# Substitutions in a nanobody directed at a DUF3795 domain

The target comes from a DUF3795 domain-containing protein of a Candidatus Bathyarchaeota archaeon: MQVPGACGIICSECEAFKATKANDTEKLAELAKSWGNTENPLTAEDMRCNGCMSEIVFKNALNCGVRGCAKEHKVSHCGECSEFACQKLNDLWKGYKLNPSDMMKNLDKAQ

The starting binder is a 120-residue nanobody (VHH): QVQLQESGGGLVQAGGSLRLSCAASGSTYGFLYFDWDRQAPGKQRELVATINMFGRTRYADSVKGRFTISRDNAKNTVYLQMNSLKPEDTAVYYCNAGSGDDYDDYEEYWGQGTQVTVSS

Predicted starting complex, target first:
């Protein structure tokens, strides 16, 4: 079953999500090296994620404005928001170089 | 201060391969994305490939299936493997990166470019 994150990334397809569910600490450490860098290293524990909208999330997701807004509005993802495709969401897609059409499809907003 | 340095360009015959490298340094923050862009003489710069911090990749249609972007975070280096090169791939290739705290609080950095020339 697909588990969309707030912004349209499919959390259930994410390597960190899958490694967390499998409790694969070696894979989590490998991902930490891949997602971090020598100037801003990550640990295996930083990578643990039960989905963007859950309470155990990848370290950087704790400060994600779209995730925070979705939780404040008590929606499962931005596709359930009456202000859907707000500026905050579009800024996230642009900043992370995500394809808006793919994200809209994942949020059940395909045209 | 973030610095990006490309290498690996050169002259290659059509059908050949090249691997470009972009070494990044000087950032105290993670990189949200790395892009390879290219600019041919008399044309506008175009996006060739991108890889974001989540590992998701995107490619221009003209290079899809022939080019592969990848990242080695231990070396803070991004690569562009270019296979089945065509004369129309001739351009200056630029590394571009976004570095900052968040998708709405980052700065964009550019390398100086590396020339790729594909002869027929």
């Amino acid at each position: 079953m697909q588990v969309p994150g707030a912004c349209g990334i499919i959390c259930s397809e994410c390597e960190a999500f899958k490694a967390t569910k499998a409790n694969d600490t070696e894979k989590l450490a490998e991902l930490a090296k891949s997602w971090g860098n020598t100037e801003n290293p990550l640990t295996a524990e930083d990578m643990r994620c039960n989905g963007c909208m859950s309470e155990i999330v990848f370290k950087n997701a704790l400060n994600c404005g779209v995730r925070g807004c979705a939780k404040e509005h008590k929606v499962s993802h931005c596709g359930e928001c009456s202000e859907f495709a707000c500026q905050k969401l579009n800024d996230l897609w642009k900043g992370y170089k995500l394809n808006p059409s793919d994200m809209m499809k994942n949020l059940d907003k395909a045209q | 201060q973030v610095q990006l340095q490309e290498s690996g360009g050169g002259l290659v015959q059509a059908g050949g391969s090249l691997r470009l490298s972009c070494a990044a340094s000087g950032s105290t923050y993670g990189f949200l994305y790395f892009d390879w862009d290219r600019q041919a003489p008399g044309k506008q710069r175009e996006l060739v490939a991108t890889i974001n911090m989540f590992g998701r990749t995107r490619y221009a249609d003209s290079v899809k299936g022939r080019f592969t972007i990848s990242r080695d975070n231990a070396k803070n280096t991004v690569y562009l493997q270019m296979n089945s090169l065509k004369p129309e791939d001739t351009a200056v290739y630029y590394c571009n990166a976004g570095s900052g705290d968040d998708y709405d609080d980052y700065e964009e950095y550019w390398g100086q470019g590396t020339q790729v020339t594909v002869s027929s």

Residues are numbered sequentially along each chain, not by an antibody scheme. The site combines helices and loops, with target I9, W35 and Y96 offering nonpolar surface and target N37, N40, K97 and N99 offering polar groups. The starting binder reaches it with all three complementarity-determining regions (CDRs) and framework residue N73. Every structure and outcome here is a computed prediction, and no binding has been measured.

Each mutant is made from, and compared with, the best design so far, called the working design.

## 1. Y29N

With Y29N in CDR1, the predicted grip on the target neither tightens nor loosens. The tyrosine only grazes target N37 and N40, whereas the asparagine hydrogen-bonds to the backbone of target K33. A bond at the rim may gain little over one to water. The working design keeps Y29.

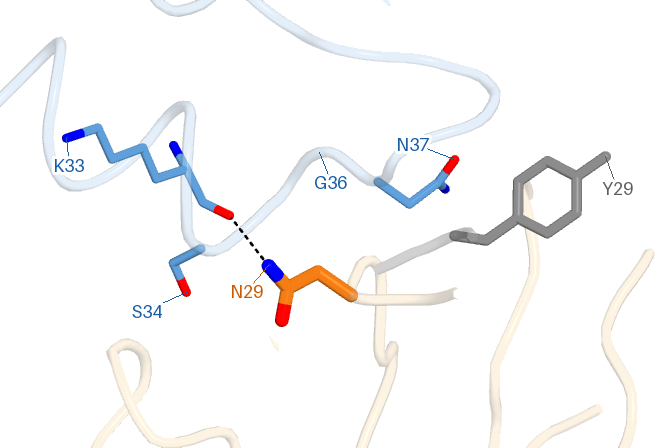
Y29N near target K33, S34, G36 and N37, with the old binder laid onto the new pose, the old side chain gray, the new one orange and target residues blue. Throughout, dashed lines are the polar contacts of just the one model drawn; a bond that most other predictions lack is treated as absent in the text.

## 2. R56I

R56I in CDR2 is predicted to be favorable for binding. The arginine makes only glancing contact with target L98 and M103, while the isoleucine packs against target I9 and L98. A compact, branched hydrocarbon probably covers these nonpolar side chains better than a flexible, charged one. R56I enters the working design.

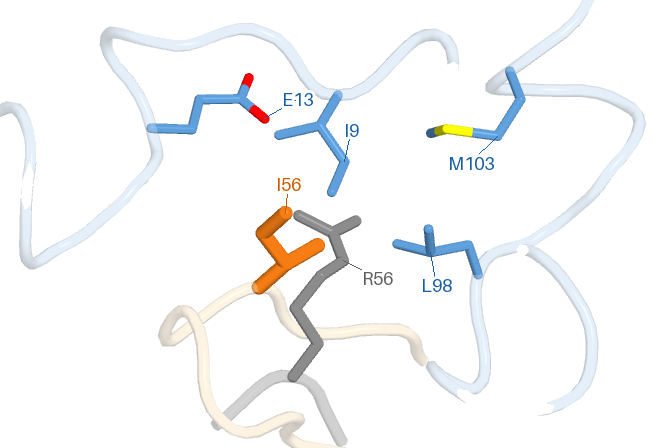
R56I with target I9, E13, L98 and M103.

## 3. F54I, I56L, D101E and Y106I

Relative to the working design, F54I and I56L in CDR2 with D101E and Y106I in CDR3 make a poorer predicted binder. Binder F54 packs against target I9, C14, W35 and Y96 and forms a backbone-to-backbone hydrogen bond with target E15. Isoleucine loses both Y96 and that bond. Binder L56 gives up the packing on target I9 and L98, merely brushing E13 and L98.

In CDR3, E101 has no lasting contact where aspartate grazed target N37, and I106 rests on target G95 as the tyrosine did. Poorer CDR2 packing is a plausible cause, though no substitution is isolated. None is kept.

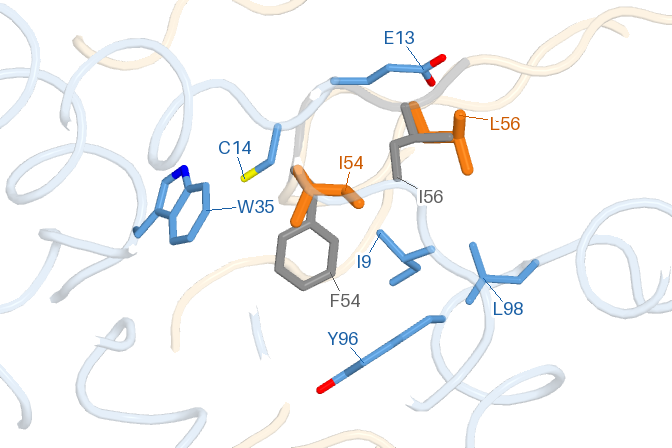
F54I and I56L with target I9, E13, C14, W35, Y96 and L98.

## 4. G30T

With the working design as the baseline, G30T in CDR1 raises predicted affinity. Glycine lies loosely beside target S34, G36 and N37. Threonine packs on target W35 and hydrogen-bonds to its backbone and to target N37. Its methyl and hydroxyl groups appear well matched to a spot where an aromatic ring adjoins polar groups. G30T is carried forward.

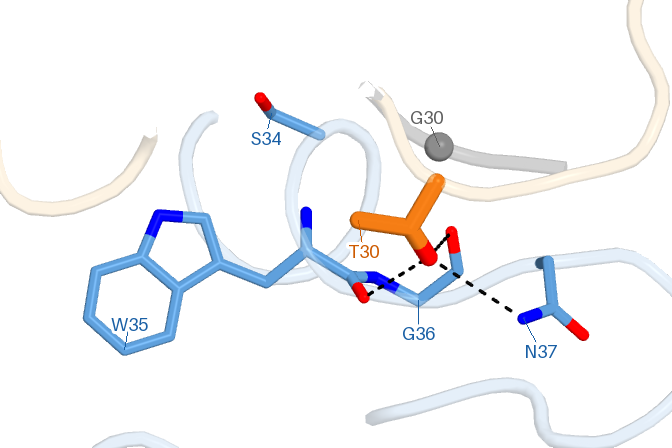
G30T with target S34, W35, G36 and N37.

## 5. Y33S

Were the binder to take on Y33S in CDR1, the expected result would be a large loss of binding. Serine still lies against target K97, and binder E108 gains a salt bridge to that lysine. However, binder T30 loses its hydrogen bond to target N37, binder F54 its backbone bond to target E15, and binder Y103 its packing on target G95. These scattered losses suggest that, in this background, the ring helps seat the loops. Y33 stays.

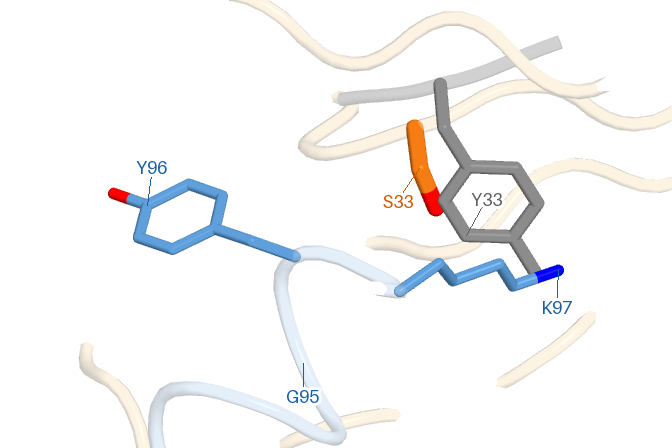
Y33S with target G95, Y96 and K97.

## 6. T28F, N52E, F54L and R58Y

The mutant combining T28F in CDR1 with N52E, F54L and R58Y in CDR2 is predicted to associate far less readily than the working design. Beforehand, binder T28 skims target N37 and T38, binder N52 hydrogen-bonds to the backbone of target Y96, binder F54 occupies the nonpolar patch, and binder R58 lies against target N99. The mutant cannot be placed reliably on the target, so its contacts cannot say which change is responsible. All are discarded.

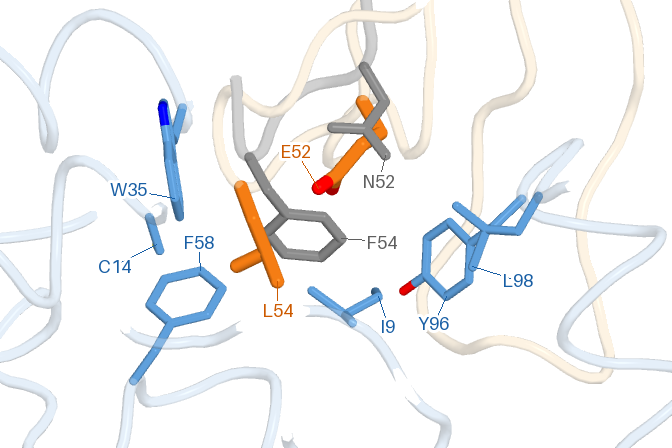
F54L and N52E with target I9, C14, W35, F58, Y96 and L98.

## 7. R58Q

The modelled grip loosens with R58Q in CDR2. Glutamine retains the arginine's packing on target N99 and adds a hydrogen bond to the backbone of target K97. These contacts do not explain the decline. The working design retains R58.

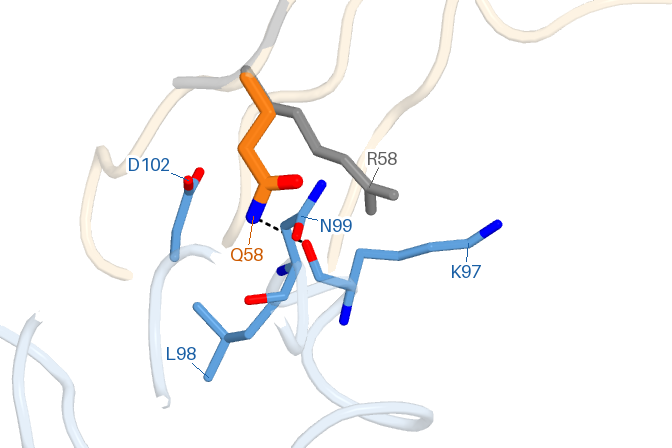
R58Q with target K97, L98, N99 and D102.

## 8. D101N

D101N in CDR3 is computed to be neutral for binding. The aspartate has no persistent partner, and the asparagine only brushes target N40. The charge probably matters little this far out on the edge of the interface. D101 remains.

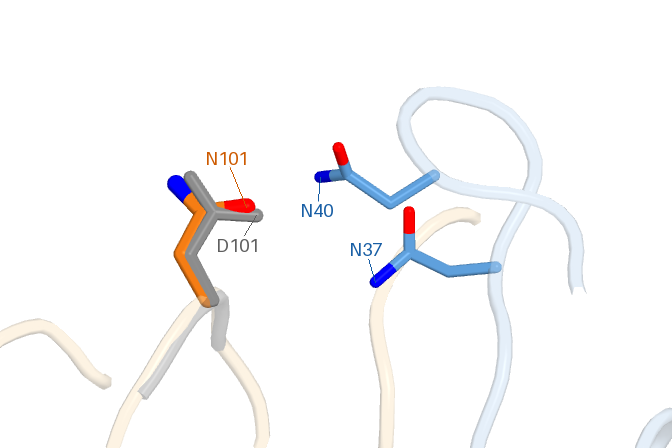
D101N with target N37 and N40.

## 9. Y103W

Relative to the working design, Y103W in CDR3 makes an equivalent predicted binder. Both rings pack against target D91, L92, G95 and Y96, and tryptophan also reaches target V66. Elsewhere, binder D35 gains packing on target K97, and binder D102 a hydrogen bond to target Y96. Tyrosine seemingly covers the useful part of this helical surface already, and it is retained.

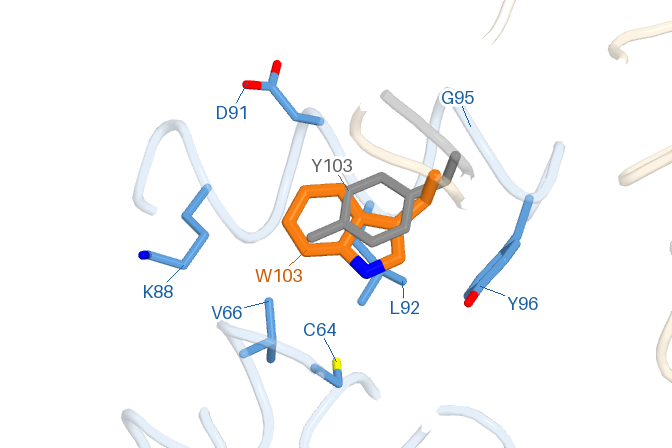
Y103W with target C64, V66, K88, D91, L92, G95 and Y96.

## 10. Y33S, D35I, R58Q and D104R

Against the working design, Y33S and D35I in CDR1, R58Q in CDR2 and D104R in CDR3 together raise predicted affinity. Binder S33 stays against target K97. Binder I35 trades the aspartate's salt bridge for packing on that lysine, while binder E108 forms a salt bridge to it instead. Binder Q58 hydrogen-bonds to the target K97 backbone and to N99, where arginine only packed. Binder R104 grazes target N63, whereas aspartate had no stable contact, and binder L32 loses its packing on target Y96.

Y33S and R58Q are each unfavorable alone, so their effects evidently depend on context. One reading is that the surroundings of target K97 reorganize, with isoleucine meeting its hydrocarbon stem and glutamate its charge. No single substitution can be credited, and all four join the working design.

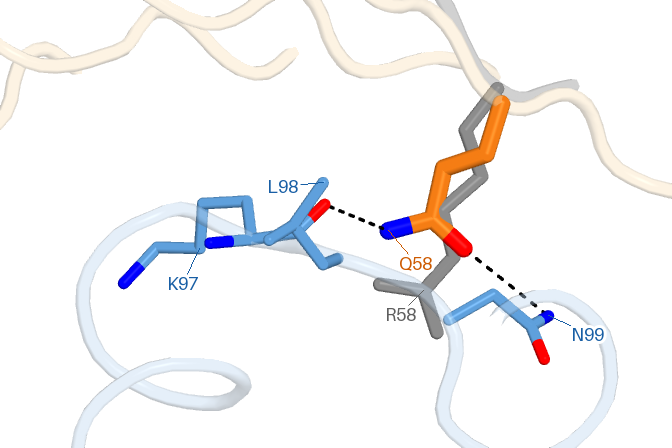
R58Q with target K97, L98 and N99.

## 11. T30N, T50D, G100L and D101Q

Adopting T30N in CDR1, T50D in CDR2, and G100L and D101Q in CDR3 would bring a large predicted loss of binding. Binder T30 packs on target W35 and hydrogen-bonds to N37 and the W35 and G36 backbones. The others make only slight contact: binder T50 with target K97, binder G100 with target N37, and binder D101 with target N37 and N40. No dependable complex emerges for the mutant. Losing the threonine at position 30 may contribute, but the effects cannot be separated. The working design is unchanged.

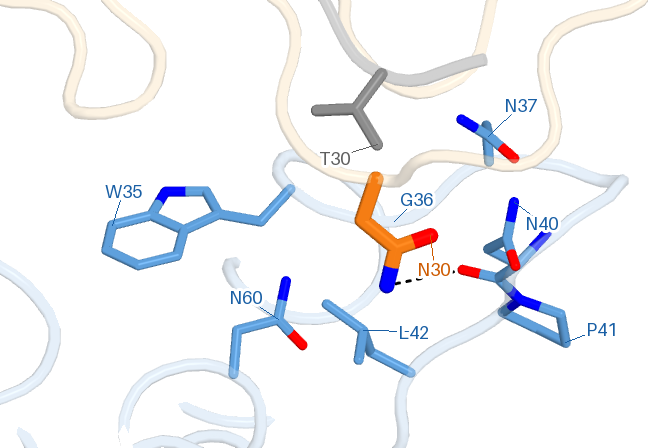
T30N with target W35, G36, N37, N40, P41, L42 and N60.

## 12. Y103P

The Y103P mutant, altered in CDR3, is expected to associate less readily than the working design. Proline keeps the packing on target L92, G95 and Y96 and gains a backbone-to-backbone hydrogen bond with G95, but loses target D91. Binder R104 now lies against target D91 and K88, close to the lysine's like charge. Reduced coverage and repulsion may both contribute, consistent with tryptophan being tolerated here. Y103 is kept.

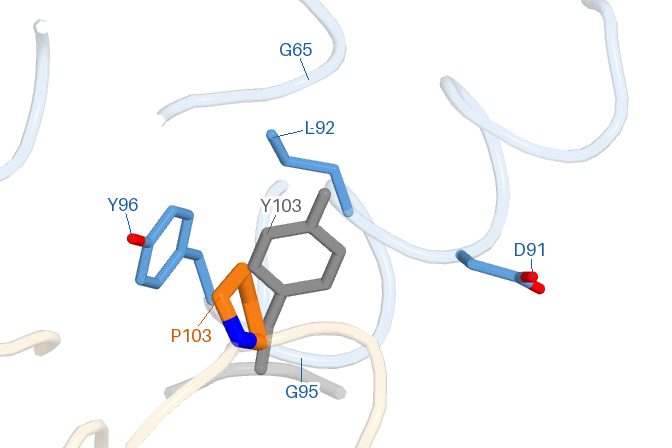
Y103P with target G65, D91, L92, G95 and Y96.

## 13. N52E

With N52E in CDR2, the predicted grip loosens sharply. Asparagine hydrogen-bonds to the backbone of target Y96, and with glutamate no trustworthy binding arrangement is found. The longer carboxylate side chain cannot donate a hydrogen bond to a backbone carbonyl and may be costly to bury. This substitution could also suffice to explain mutant 6, although the background differs. N52 stays.

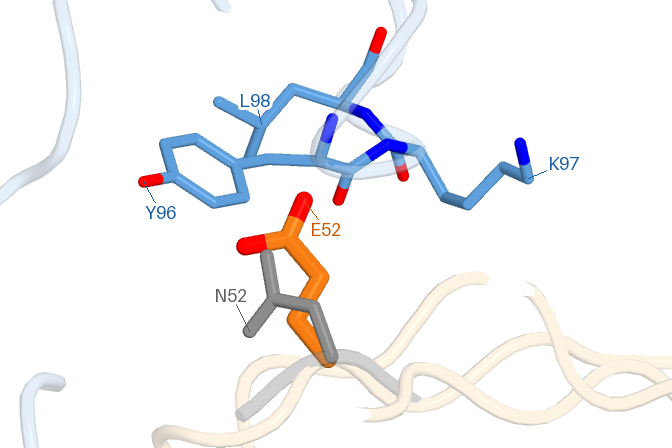
N52E with target Y96, K97 and L98, the mutant laid onto the earlier design's pose.

## 14. I35H

I35H in CDR1 is predicted to be strongly unfavorable for binding. Histidine packs on target K97, as isoleucine does, and adds a hydrogen bond to it, while binder T50 also gains packing there. Yet binder T30 loses its bond to the target G36 backbone, and binder F54 its backbone bond to target E15. The rigid ring may satisfy the lysine at the cost of displacing neighboring loops. I35 is retained.

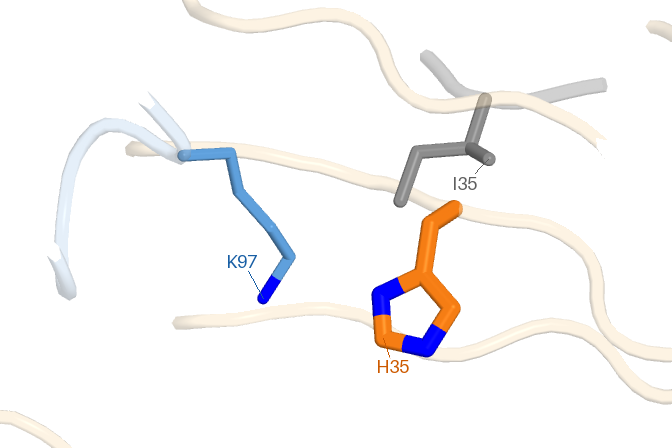
I35H with target K97.

## 15. Y29H

Relative to the working design, Y29H in CDR1 gives an equivalent binder in the prediction. Either ring only grazes target N37. Together with Y29N, this suggests a peripheral position that tolerates different side chains. Y29 remains.

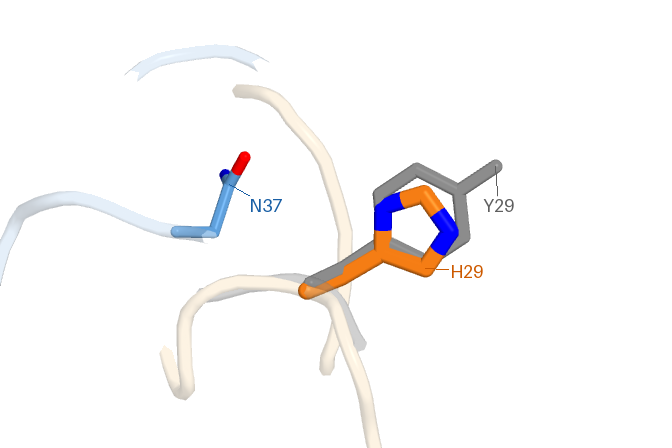
Y29H with target N37.

## 16. S33A, N52Y, F54W and R104L

With the working design as the baseline, S33A in CDR1, N52Y and F54W in CDR2, and R104L in CDR3 greatly lower predicted affinity. Binder A33 loses target K97, and binder L104 loses the slight contact with target N63. Binder Y52 still hydrogen-bonds to the target Y96 backbone, adds a bond to the K97 backbone and packs on L98. Binder W54 keeps target I9, C14 and W35, but exchanges Y96 for L98 and loses the E15 bond.

The binder shifts on the target. Its L32 and Y106 gain packing on target Y96, but its I56 leaves target I9 and L98, and its Q58 loses the bond to the target K97 backbone. The larger rings may crowd CDR2, though neither is tested alone. None of these substitutions is adopted.

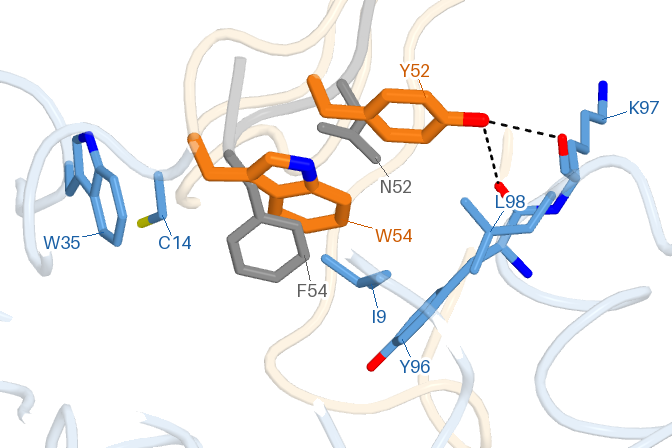
F54W and N52Y with target I9, C14, W35, Y96, K97 and L98.

## The final design and what the target favors

The best design overall is mutant 10, carrying G30T, Y33S, D35I, R56I, R58Q and D104R. Its interface is modelled with confidence, and it is predicted to bind far better than the starting nanobody.

Its sequence is: QVQLQESGGGLVQAGGSLRLSCAASGSTYTFLSFIWDRQAPGKQRELVATINMFGITQYADSVKGRFTISRDNAKNTVYLQMNSLKPEDTAVYYCNAGSGDDYRDYEEYWGQGTQVTVSS

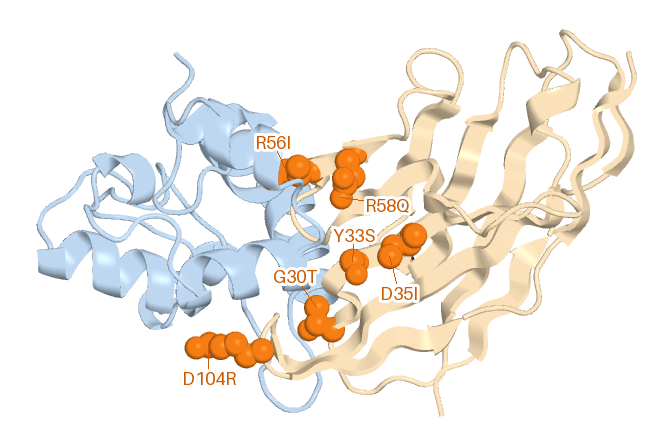
The final complex, with the target pale blue, the binder pale orange and side chains that differ from the start as orange spheres.

The predictions favor a close nonpolar fit in CDR2. Binder F54 covers target I9, C14, W35 and Y96, M53 also meets target W35, and I56 spans target I9 and L98. Beside them, binder position 52 suits a small, neutral hydrogen-bond donor facing the target Y96 backbone. Threonine at binder position 30 serves both the ring of target W35 and the polar groups nearby, and an aromatic at binder position 103 covers the helix from target D91 to Y96.

Around target K97, the favored arrangement is a set: binder S33 and I35 pack on the lysine, Q58 bonds to its backbone, and E108 pairs with its charge. Binder position 29 appears permissive, as does position 101 for the swap to asparagine.

The predictions argue against glutamate at binder position 52, histidine at 35, proline at 103, and Y33S or R58Q introduced alone. Replacing binder F54 is also unpromising, although it is only tested alongside other substitutions. An added hydrogen bond is not enough to recommend a change, particularly when established contacts are lost elsewhere.